# Substitutions in a minibinder against a Bacteroidota DUF6314 family protein

The target is a DUF6314 family protein from Bacteroidota, or possibly one domain of it.

Target sequence: MDKRARNIFENLKGDWTLNRIIKDLNLNEINTASGVASFSQSSLDEIDSLYYVENGKLLLKKINKLINFTREYIYKIVDNQIDIILNDGVTKGNLFQTLIFENNEHELKGSEHICKLDRHNGKYYFIDKFNFYIEYTVNGPKTNLLIRTNYSKINNACL

Starting binder sequence: MGIHLSEENFEELKEEFKEIYEELAKTNPNAADYMEELLQQVEHLFGPEQYEKFKAFVYEVIKKN

Predicted starting complex, target first:
Amino acid sequence: MDKRARNIFENLKGDWTLNRIIKDLNLNEINTASGVASFSQSSLDEIDSLYYVENGKLLLKKINKLINFTREYIYKIVDNQIDIILNDGVTKGNLFQTLIFENNEHELKGSEHICKLDRHNGKYYFIDKFNFYIEYTVNGPKTNLLIRTNYSKINNACL
Amino acid sequence: MGIHLSEENFEELKEEFKEIYEELAKTNPNAADYMEELLQQVEHLFGPEQYEKFKAFVYEVIKKN
Repeated sequence: MDKRARNIFENLKGDWTLNRIIKDLNLNEINTASGVASFSQSSLDEIDSLYYVENGKLLLKKINKLINFTREYIYKIVDNQIDIILNDGVTKGNLFQTLIFENNEHELKGSEHICKLDRHNGKYYFIDKFNFYIEYTVNGPKTNLLIRTNYSKINNACL
Repeated sequence: MGIHLSEENFEELKEEFKEIYEELAKTNPNAADYMEELLQQVEHLFGPEQYEKFKAFVYEVIKKN
């Protein structure tokens, strides 16, 4: 059995800070976000699933407005891949992306997601046990965005 | 990667966009174009259901003014 996906799940468990930057075609920061995320196992018997919840504030820079947000996914090991399943809203239960290892055990590419005319592509980069980031692109006739989200493991050495 | 807004936050954001348009439209003949640019910037925020509802609301505000 390939243990690469299992190793990622064990490292993901717990709480993370997140910082997100959204850039346009000219690499101008148009939106930023910060918040917290958690990956949790709902029961000891459900070893192939992690529940993901993020909560934070998004800054729309053009109008200087902070917006509270949340998002929920289920990460599920399926063979040697990781499925990301939407877990909020009316699309709850739909597959969002499948992550496939690419190049090495620290990099995963998400399956392309097409929404209308926009192509969504993502890559996960696991730097170490305490740091990973996601690079997302959204490309379409009127939309070209680069979205980078940095996750840092919350240090509980002082707890 | 889309986010989901609670109903309260979604309604609050709709009111913010309405207020921005109504104030901008007093002095700027390109107010509708400005709002369209804002809609494009928030498209990645939402899942498609919330975005379509939000977009429809903004266009109704523009149409009324």

All structures and effects on binding described here are computed predictions, not measurements.

## 1. I3L and E36W

Carrying I3L and E36W, the binder is probably weaker than the template, the best design so far and here the starting sequence. I3, in the binder's N-terminal loop, rests against target strand residue F69, while E36 in helix 2 has no stable partner. The variant cannot be placed confidently on the target, so neither substitution can be singled out.

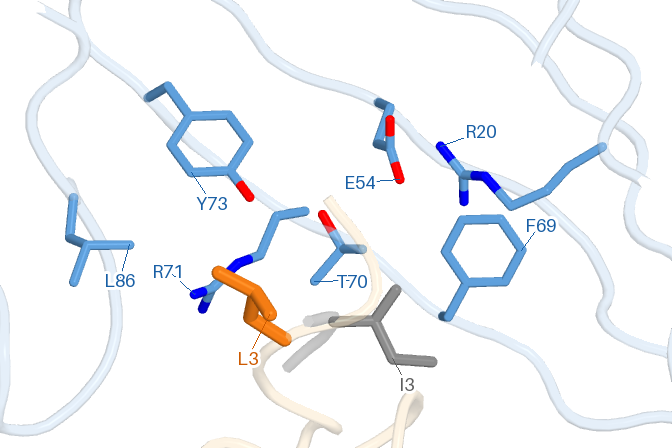
I3L overlaid on the template's pose near target F69, T70 and R71, with the old side chain gray, the new one orange and target residues blue. The close-ups each come from a single predicted structure, whose polar contacts are dashed; the discussion ignores those that don't recur across predictions.

## 2. E16W and P48F

Should E16W and P48F be made, recognition of the target is predicted to continue essentially unaltered. In helix 1, W16 trades a salt bridge with target K65 for contact along target K65, L66 and I67. In helix 3, F48 meets target K116 where proline met C115. The added aromatic surface may merely offset what is lost, and the template is retained.

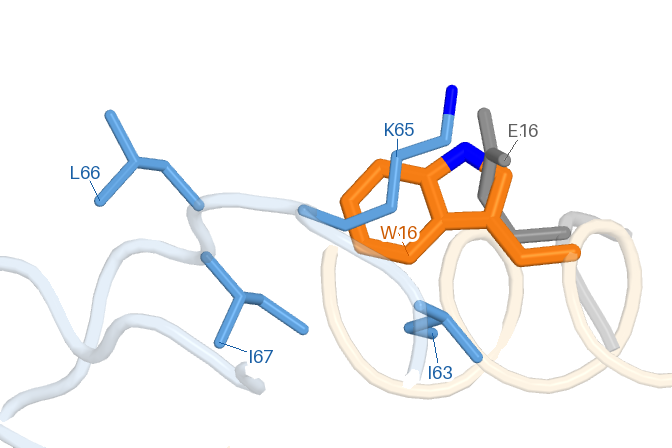
E16W with target I63, K65, L66 and I67.

## 3. E12K and E37M

The E12K/E37M mutant should bind the target less avidly than the template. Binder E12 grazes target K65, and binder E37 forms a salt bridge with target K62. Removing both carboxylates and adding a positive charge near these lysines may be unfavorable, but no reliable pose is available to support this reading.

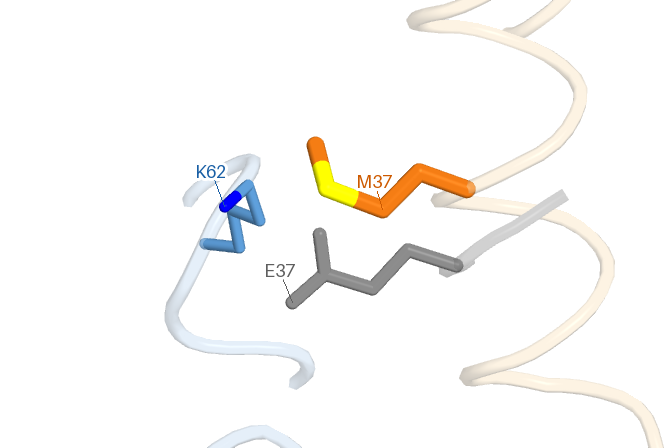
E37M with target K62.

## 4. I3Q and E37W

I3Q with E37W is predicted to disfavor binding to the target. A polar amide replaces the hydrophobic side chain against target F69, and an indole replaces the charged partner of target K62. Either change could be costly, and the variant's position on the target is too uncertain to distinguish them.

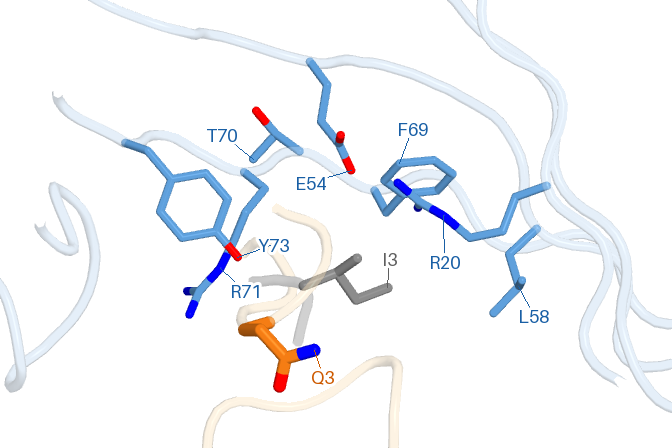
I3Q overlaid on the template's pose near target L58, F69, T70 and R71.

## 5. I3V and G47L

Carrying I3V and G47L, the binder is probably much stronger than the template. V3 preserves the contact with target F69. In the loop between helices 2 and 3, L47 reaches target R71, whereas glycine had no stable contact. Leucine plausibly covers the aliphatic part of the arginine, although its effect is not separated from that of V3.

Helix 1 also adjusts: binder N9, E12 and L13 gain contacts with target I67, K65 and L60, respectively, while binder E16 loses its salt bridge to K65. This variant becomes the template.

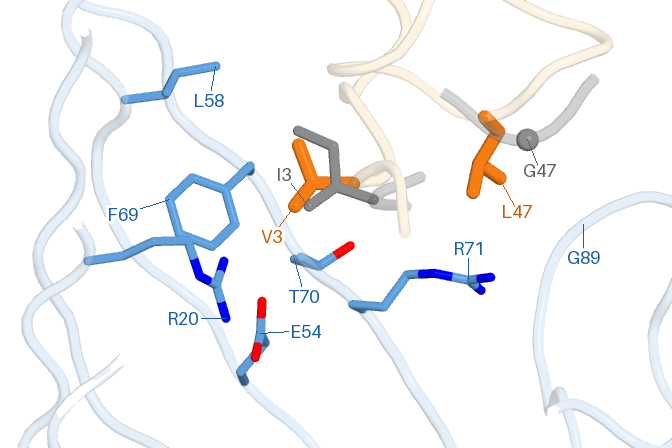
I3V and G47L with target residues including F69, T70, R71 and G89.

## 6. N30K and Q41T

Should N30K and Q41T be made, recognition is expected to stay about the same. Binder loop position 30 has no persistent contact as either residue. In helix 2, Q41 touches target L27, E29 and K62 and hydrogen-bonds to E29, whereas the shorter T41 keeps only L27. The glutamine's additional contacts appear dispensable, and the template is unchanged.

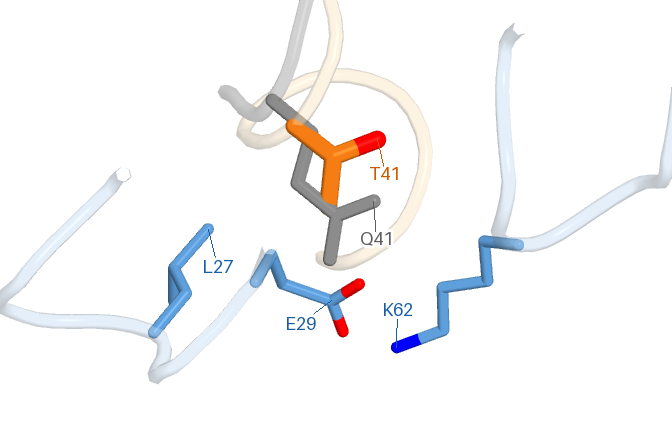
Q41T with target L27, E29 and K62.

## 7. E12R and L13Q

The E12R/L13Q mutant should bind less avidly than the template. R12 gives up the salt bridge to target K65 and only brushes target N68. Q13 stays against target I67 and hydrogen-bonds to K65, but loses target L60. Binder E16 takes over the salt bridge, so the poorer hydrophobic coverage is a plausible cause, though the charge reversal may also contribute.

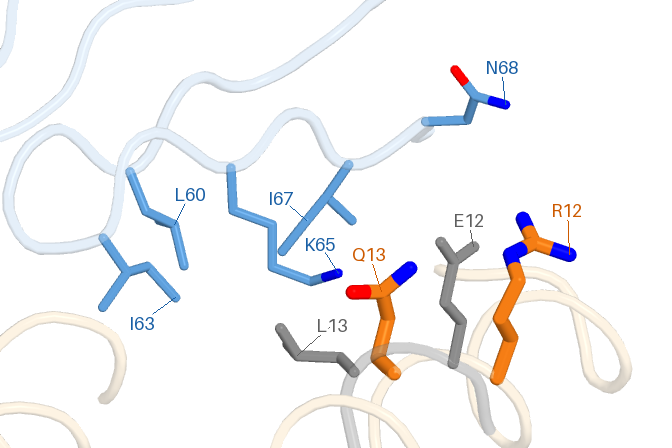
L13Q and E12R with target L60, I63, K65, I67 and N68.

## 8. L5F and E49N

L5F with E49N is predicted to strongly disfavor binding. In the N-terminal loop, F5 keeps leucine's contact with target I67 and extends to target L58, while binder L13 loses target L60. In helix 3, N49 still touches target V90 but lacks glutamate's hydrogen bond to its backbone. The ring may crowd neighboring side chains, and the missing hydrogen bond may add to the penalty.

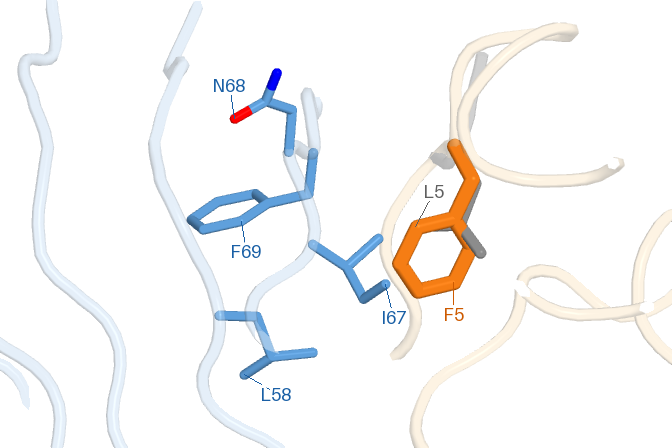
L5F with target L58, I67, N68 and F69.

## 9. L5Q and F17Y

Carrying L5Q and F17Y, the binder is probably much weaker than the template. Binder L5 and F17, the latter in helix 1, lie against target I67 and I63, respectively. Both substitutions bring polar groups to nonpolar contacts, where shedding water could be costly. No dependable model of the complex emerges.

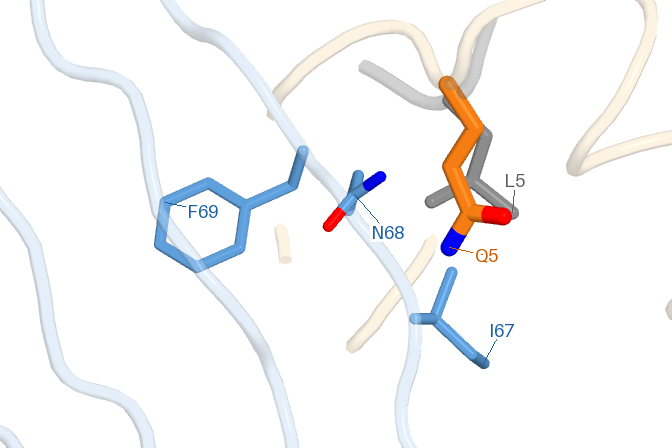
L5Q overlaid on the template's pose near target I67, N68 and F69.

## 10. G2P and E16D

Should G2P and E16D be made, recognition is predicted to deteriorate. P2 retains the hydrogen bond from the binder backbone to target R71, and D16 forms a salt bridge with target K65, which E16 only skims. These contacts do not explain the decline. Proline may restrict the N-terminal loop, or aspartate, a poor helix former, may destabilize helix 1.

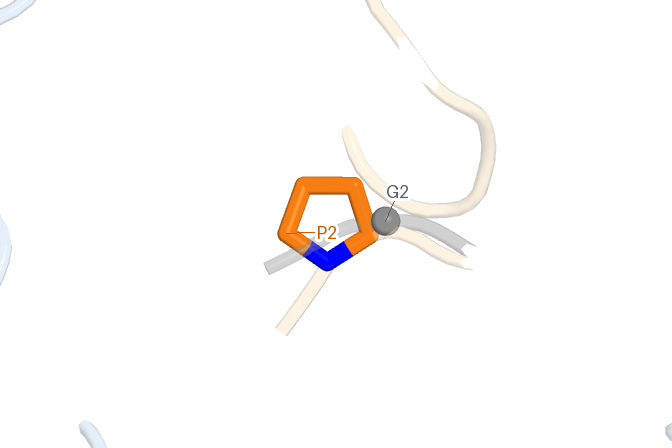
G2P, with no target residue close enough to be drawn.

## 11. M1I and L13W

The M1I/L13W mutant should bind far less avidly than the template. Binder residue 1 keeps target Y136 and exchanges target I147 for Y73. W13 keeps target I67, exchanges L60 for L58 and hydrogen-bonds to the backbone of target N68.

The whole binder shifts, breaking the backbone hydrogen bond between binder H4 and target T70 and separating binder L5 from I67. The indole may be too large for this site, and the new contacts do not appear to compensate.

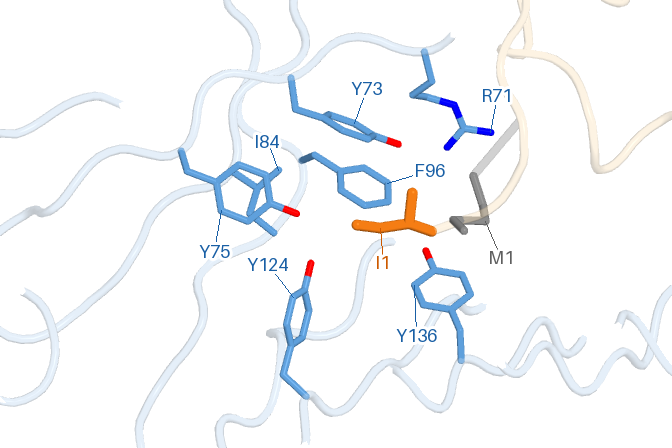
M1I with target residues including R71, Y73, F96 and Y136.

## 12. L45H and L47F

L45H with L47F, both in the loop after helix 2, is expected to strongly disfavor binding. H45 keeps target I22 and L58 and adds a hydrogen bond to target N31. F47 keeps target R71 and extends to D88 and G89. Meanwhile, helix 1 loses contacts with target L60, K65 and I67. A polar imidazole between aliphatic residues, or extra bulk at position 47, may unseat the binder despite the local gains.

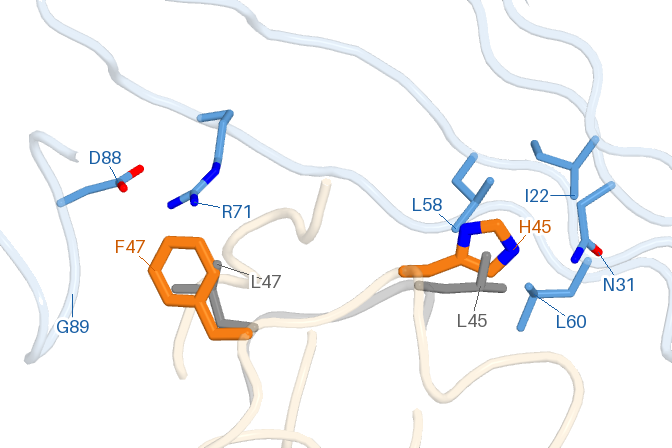
L45H and L47F with target I22, N31, L58, L60, R71, D88 and G89.

## 13. G2W and L5S

Carrying G2W and L5S, the binder is probably much weaker than the template. Tryptophan adds considerable bulk where the binder backbone hydrogen-bonds to target R71, and serine removes most of the side chain covering target I67. Either could dislodge the N-terminal loop, but the variant has no trustworthy pose to inspect.

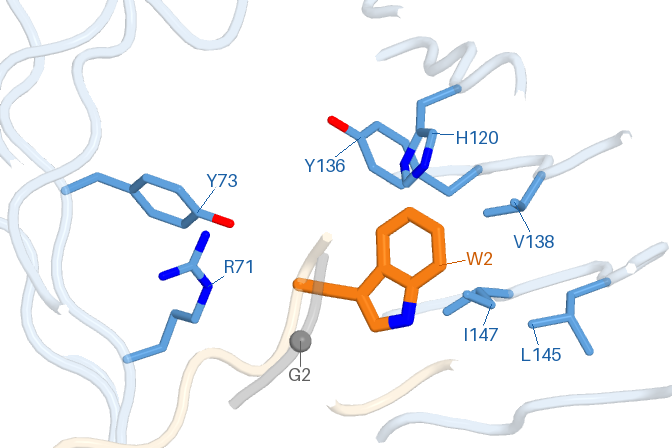
G2W with target residues including R71, Y73, H120 and Y136.

## 14. L5S and E12D

Should L5S and E12D be made, recognition is predicted to deteriorate sharply. D12 conserves the charge that pairs with target K65, on a shorter side chain, while S5 again removes the leucine beside target I67. The binding geometry is unresolved. Large predicted losses with phenylalanine, glutamine and serine suggest that position 5 needs leucine's shape and hydrophobicity, although each is accompanied by another substitution.

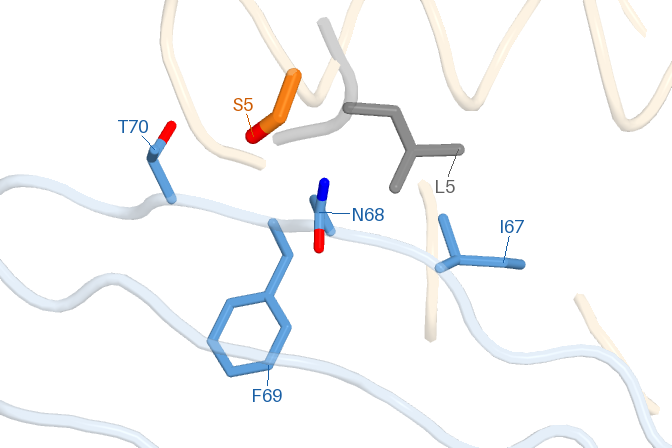
L5S overlaid on the template's pose near target I67, N68, F69 and T70.

## 15. M1S and H4R

The M1S/H4R mutant should bind more avidly than the template. In place of methionine's contacts with target Y136 and I147, S1 hydrogen-bonds to target R71 and Y73, touches F96 and bonds through its backbone to Y136. R4 preserves the backbone pairing with target T70 and replaces histidine's additional hydrogen bond to T70 with salt bridges to target E72 and D88.

A long cationic side chain plausibly suits this acidic patch, but the gain cannot be divided between the substitutions. Both enter the template.

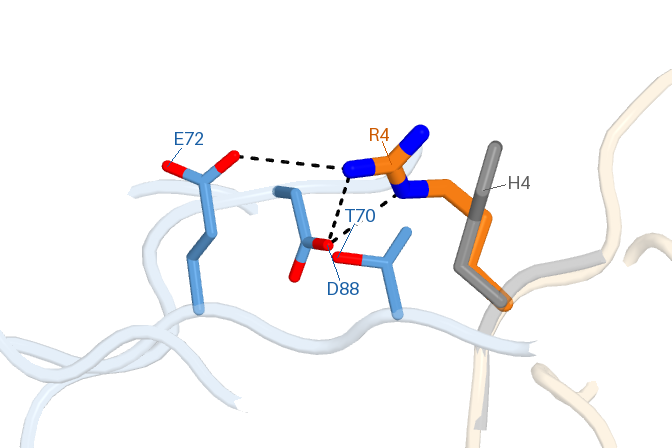
H4R with target T70, E72 and D88.

## 16. E16K and E52L

E16K with E52L is predicted to have a roughly neutral influence on binding. Binder position 16 lies only marginally against target I63 as either residue. In helix 3, L52 forfeits the salt bridge with target K116 and remains in faint contact. Neither glutamate appears essential, perhaps because exposed ion pairs compete with water. The template is kept.

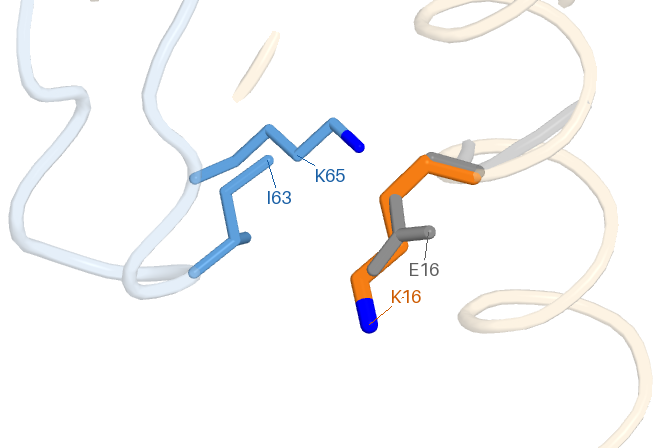
E16K with target I63 and K65.

## 17. N9S and Q41T

Carrying N9S and Q41T, the binder is probably stronger than the template. In helix 1, S9 maintains asparagine's contact with target I67 and its hydrogen bond to the target N68 backbone. T41 meets target L27 instead of touching I30 and bonding through its backbone to N31. Binder S6 gains a backbone pairing with N68, and binder F46 reaches I67, while binder E37 loses its salt bridge to target K62.

The smaller serine may let the N-terminal loop approach the target strand more closely. The neutral prediction for Q41T with N30K in variant 6 is consistent with this, without isolating N9S. Both substitutions are carried forward.

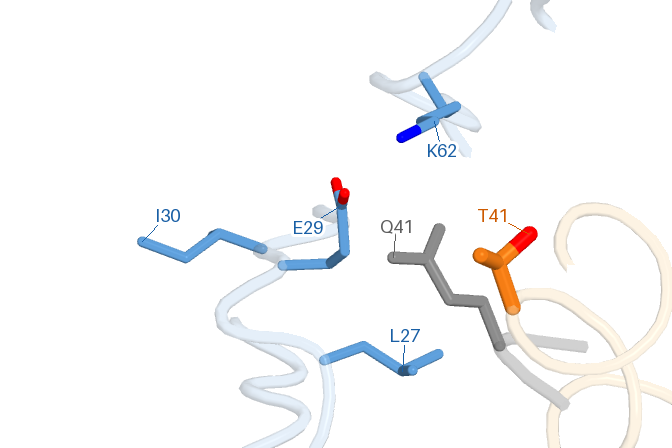
Q41T with target L27, E29, I30 and K62.

## 18. E19A and K53E

Should E19A and K53E be made, recognition is expected to remain much as it is. Position 19 in helix 1 and position 53 in helix 3 have no lasting target contact before or after, which probably explains the tolerance. Binder R4 loses some close contact with target D88, and the template stands.

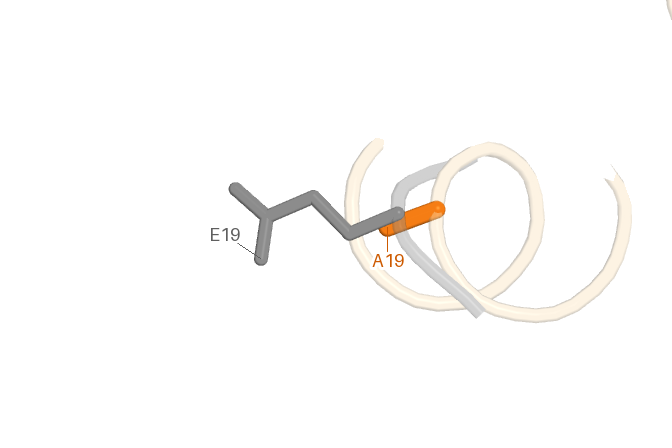
E19A, with no target residue close enough to be drawn.

## 19. E16F and E43K

The E16F/E43K mutant should bind about as avidly as the template. F16 settles against target I63 and K65, which glutamate scarcely reaches, while position 43 in helix 2 remains without a stable partner. Binder I20 loses I63, and binder H44 loses its hydrogen bond to target T143, possibly canceling any benefit. Neither substitution is adopted.

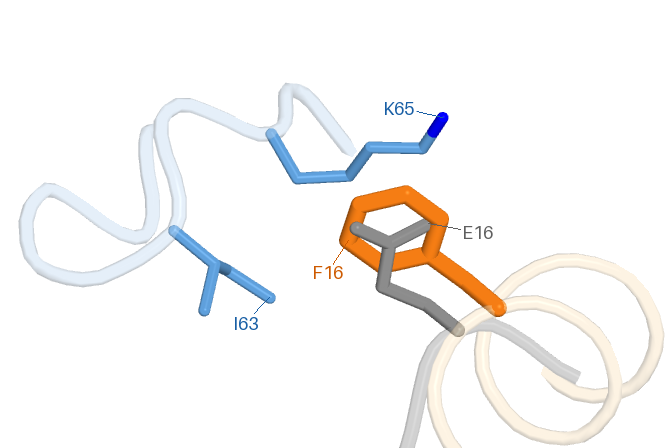
E16F with target I63 and K65.

## Final design and interface preferences

Variant 17 is the best design overall, combining M1S, I3V, H4R, N9S, Q41T and G47L. Its interface is modelled with confidence, and it is predicted to bind much more strongly than the starting design.

Final binder sequence: SGVRLSEESFEELKEEFKEIYEELAKTNPNAADYMEELLQTVEHLFLPEQYEKFKAFVYEVIKKN

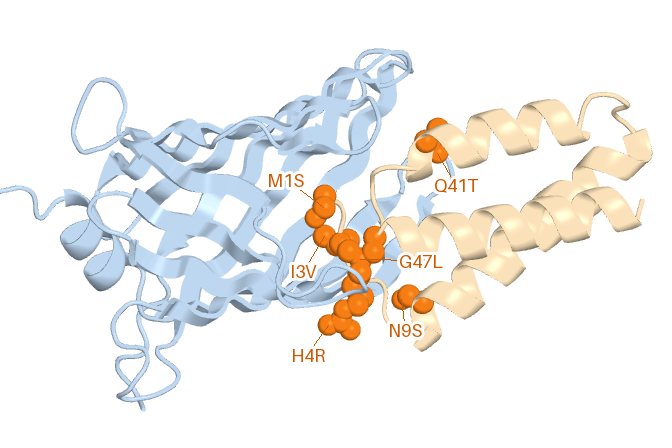
The final complex, with the target pale blue, the binder pale orange and side chains that differ from the start shown as orange spheres.

The predictions favor an N-terminal loop running along the target strand from I67 to R71, with backbone hydrogen bonds from binder G2, R4 and S6 to target R71, T70 and N68. They favor glycine at position 2, a β-branched side chain at 3 against target F69, arginine at 4 for target E72 and D88, leucine at 5 against target I67, and serine at 9 for the target N68 backbone. The contacts of binder S1 are not evident in the final model, so its role is less certain.

The favored hydrophobic surface places binder L13 and V42 against target L60, binder F17, I20 and L38 against target I63, and binder F46 against target I67. Binder L45 covers target I22 and L58, while binder L47 and T41 meet target R71 and L27. Binder H44 and E49 add hydrogen bonds to target T143 and the V90 backbone.

Because every variant carries two substitutions, these preferences are inferences. The predictions argue against polar or aromatic replacements for the leucines at 5 and 13, against proline or tryptophan at 2, and against combining histidine at 45 with phenylalanine at 47. Every variant altering binder E12 also fares worse, which suggests retaining it. Position 16 accepts aromatic or basic residues without predicted gain, and the changes tried at 19, 30, 43, 48, 52 and 53 appear tolerated. Overall, the predictions favor moderately sized side chains that preserve the backbone pairing and hydrophobic fit over larger ones that merely add contacts.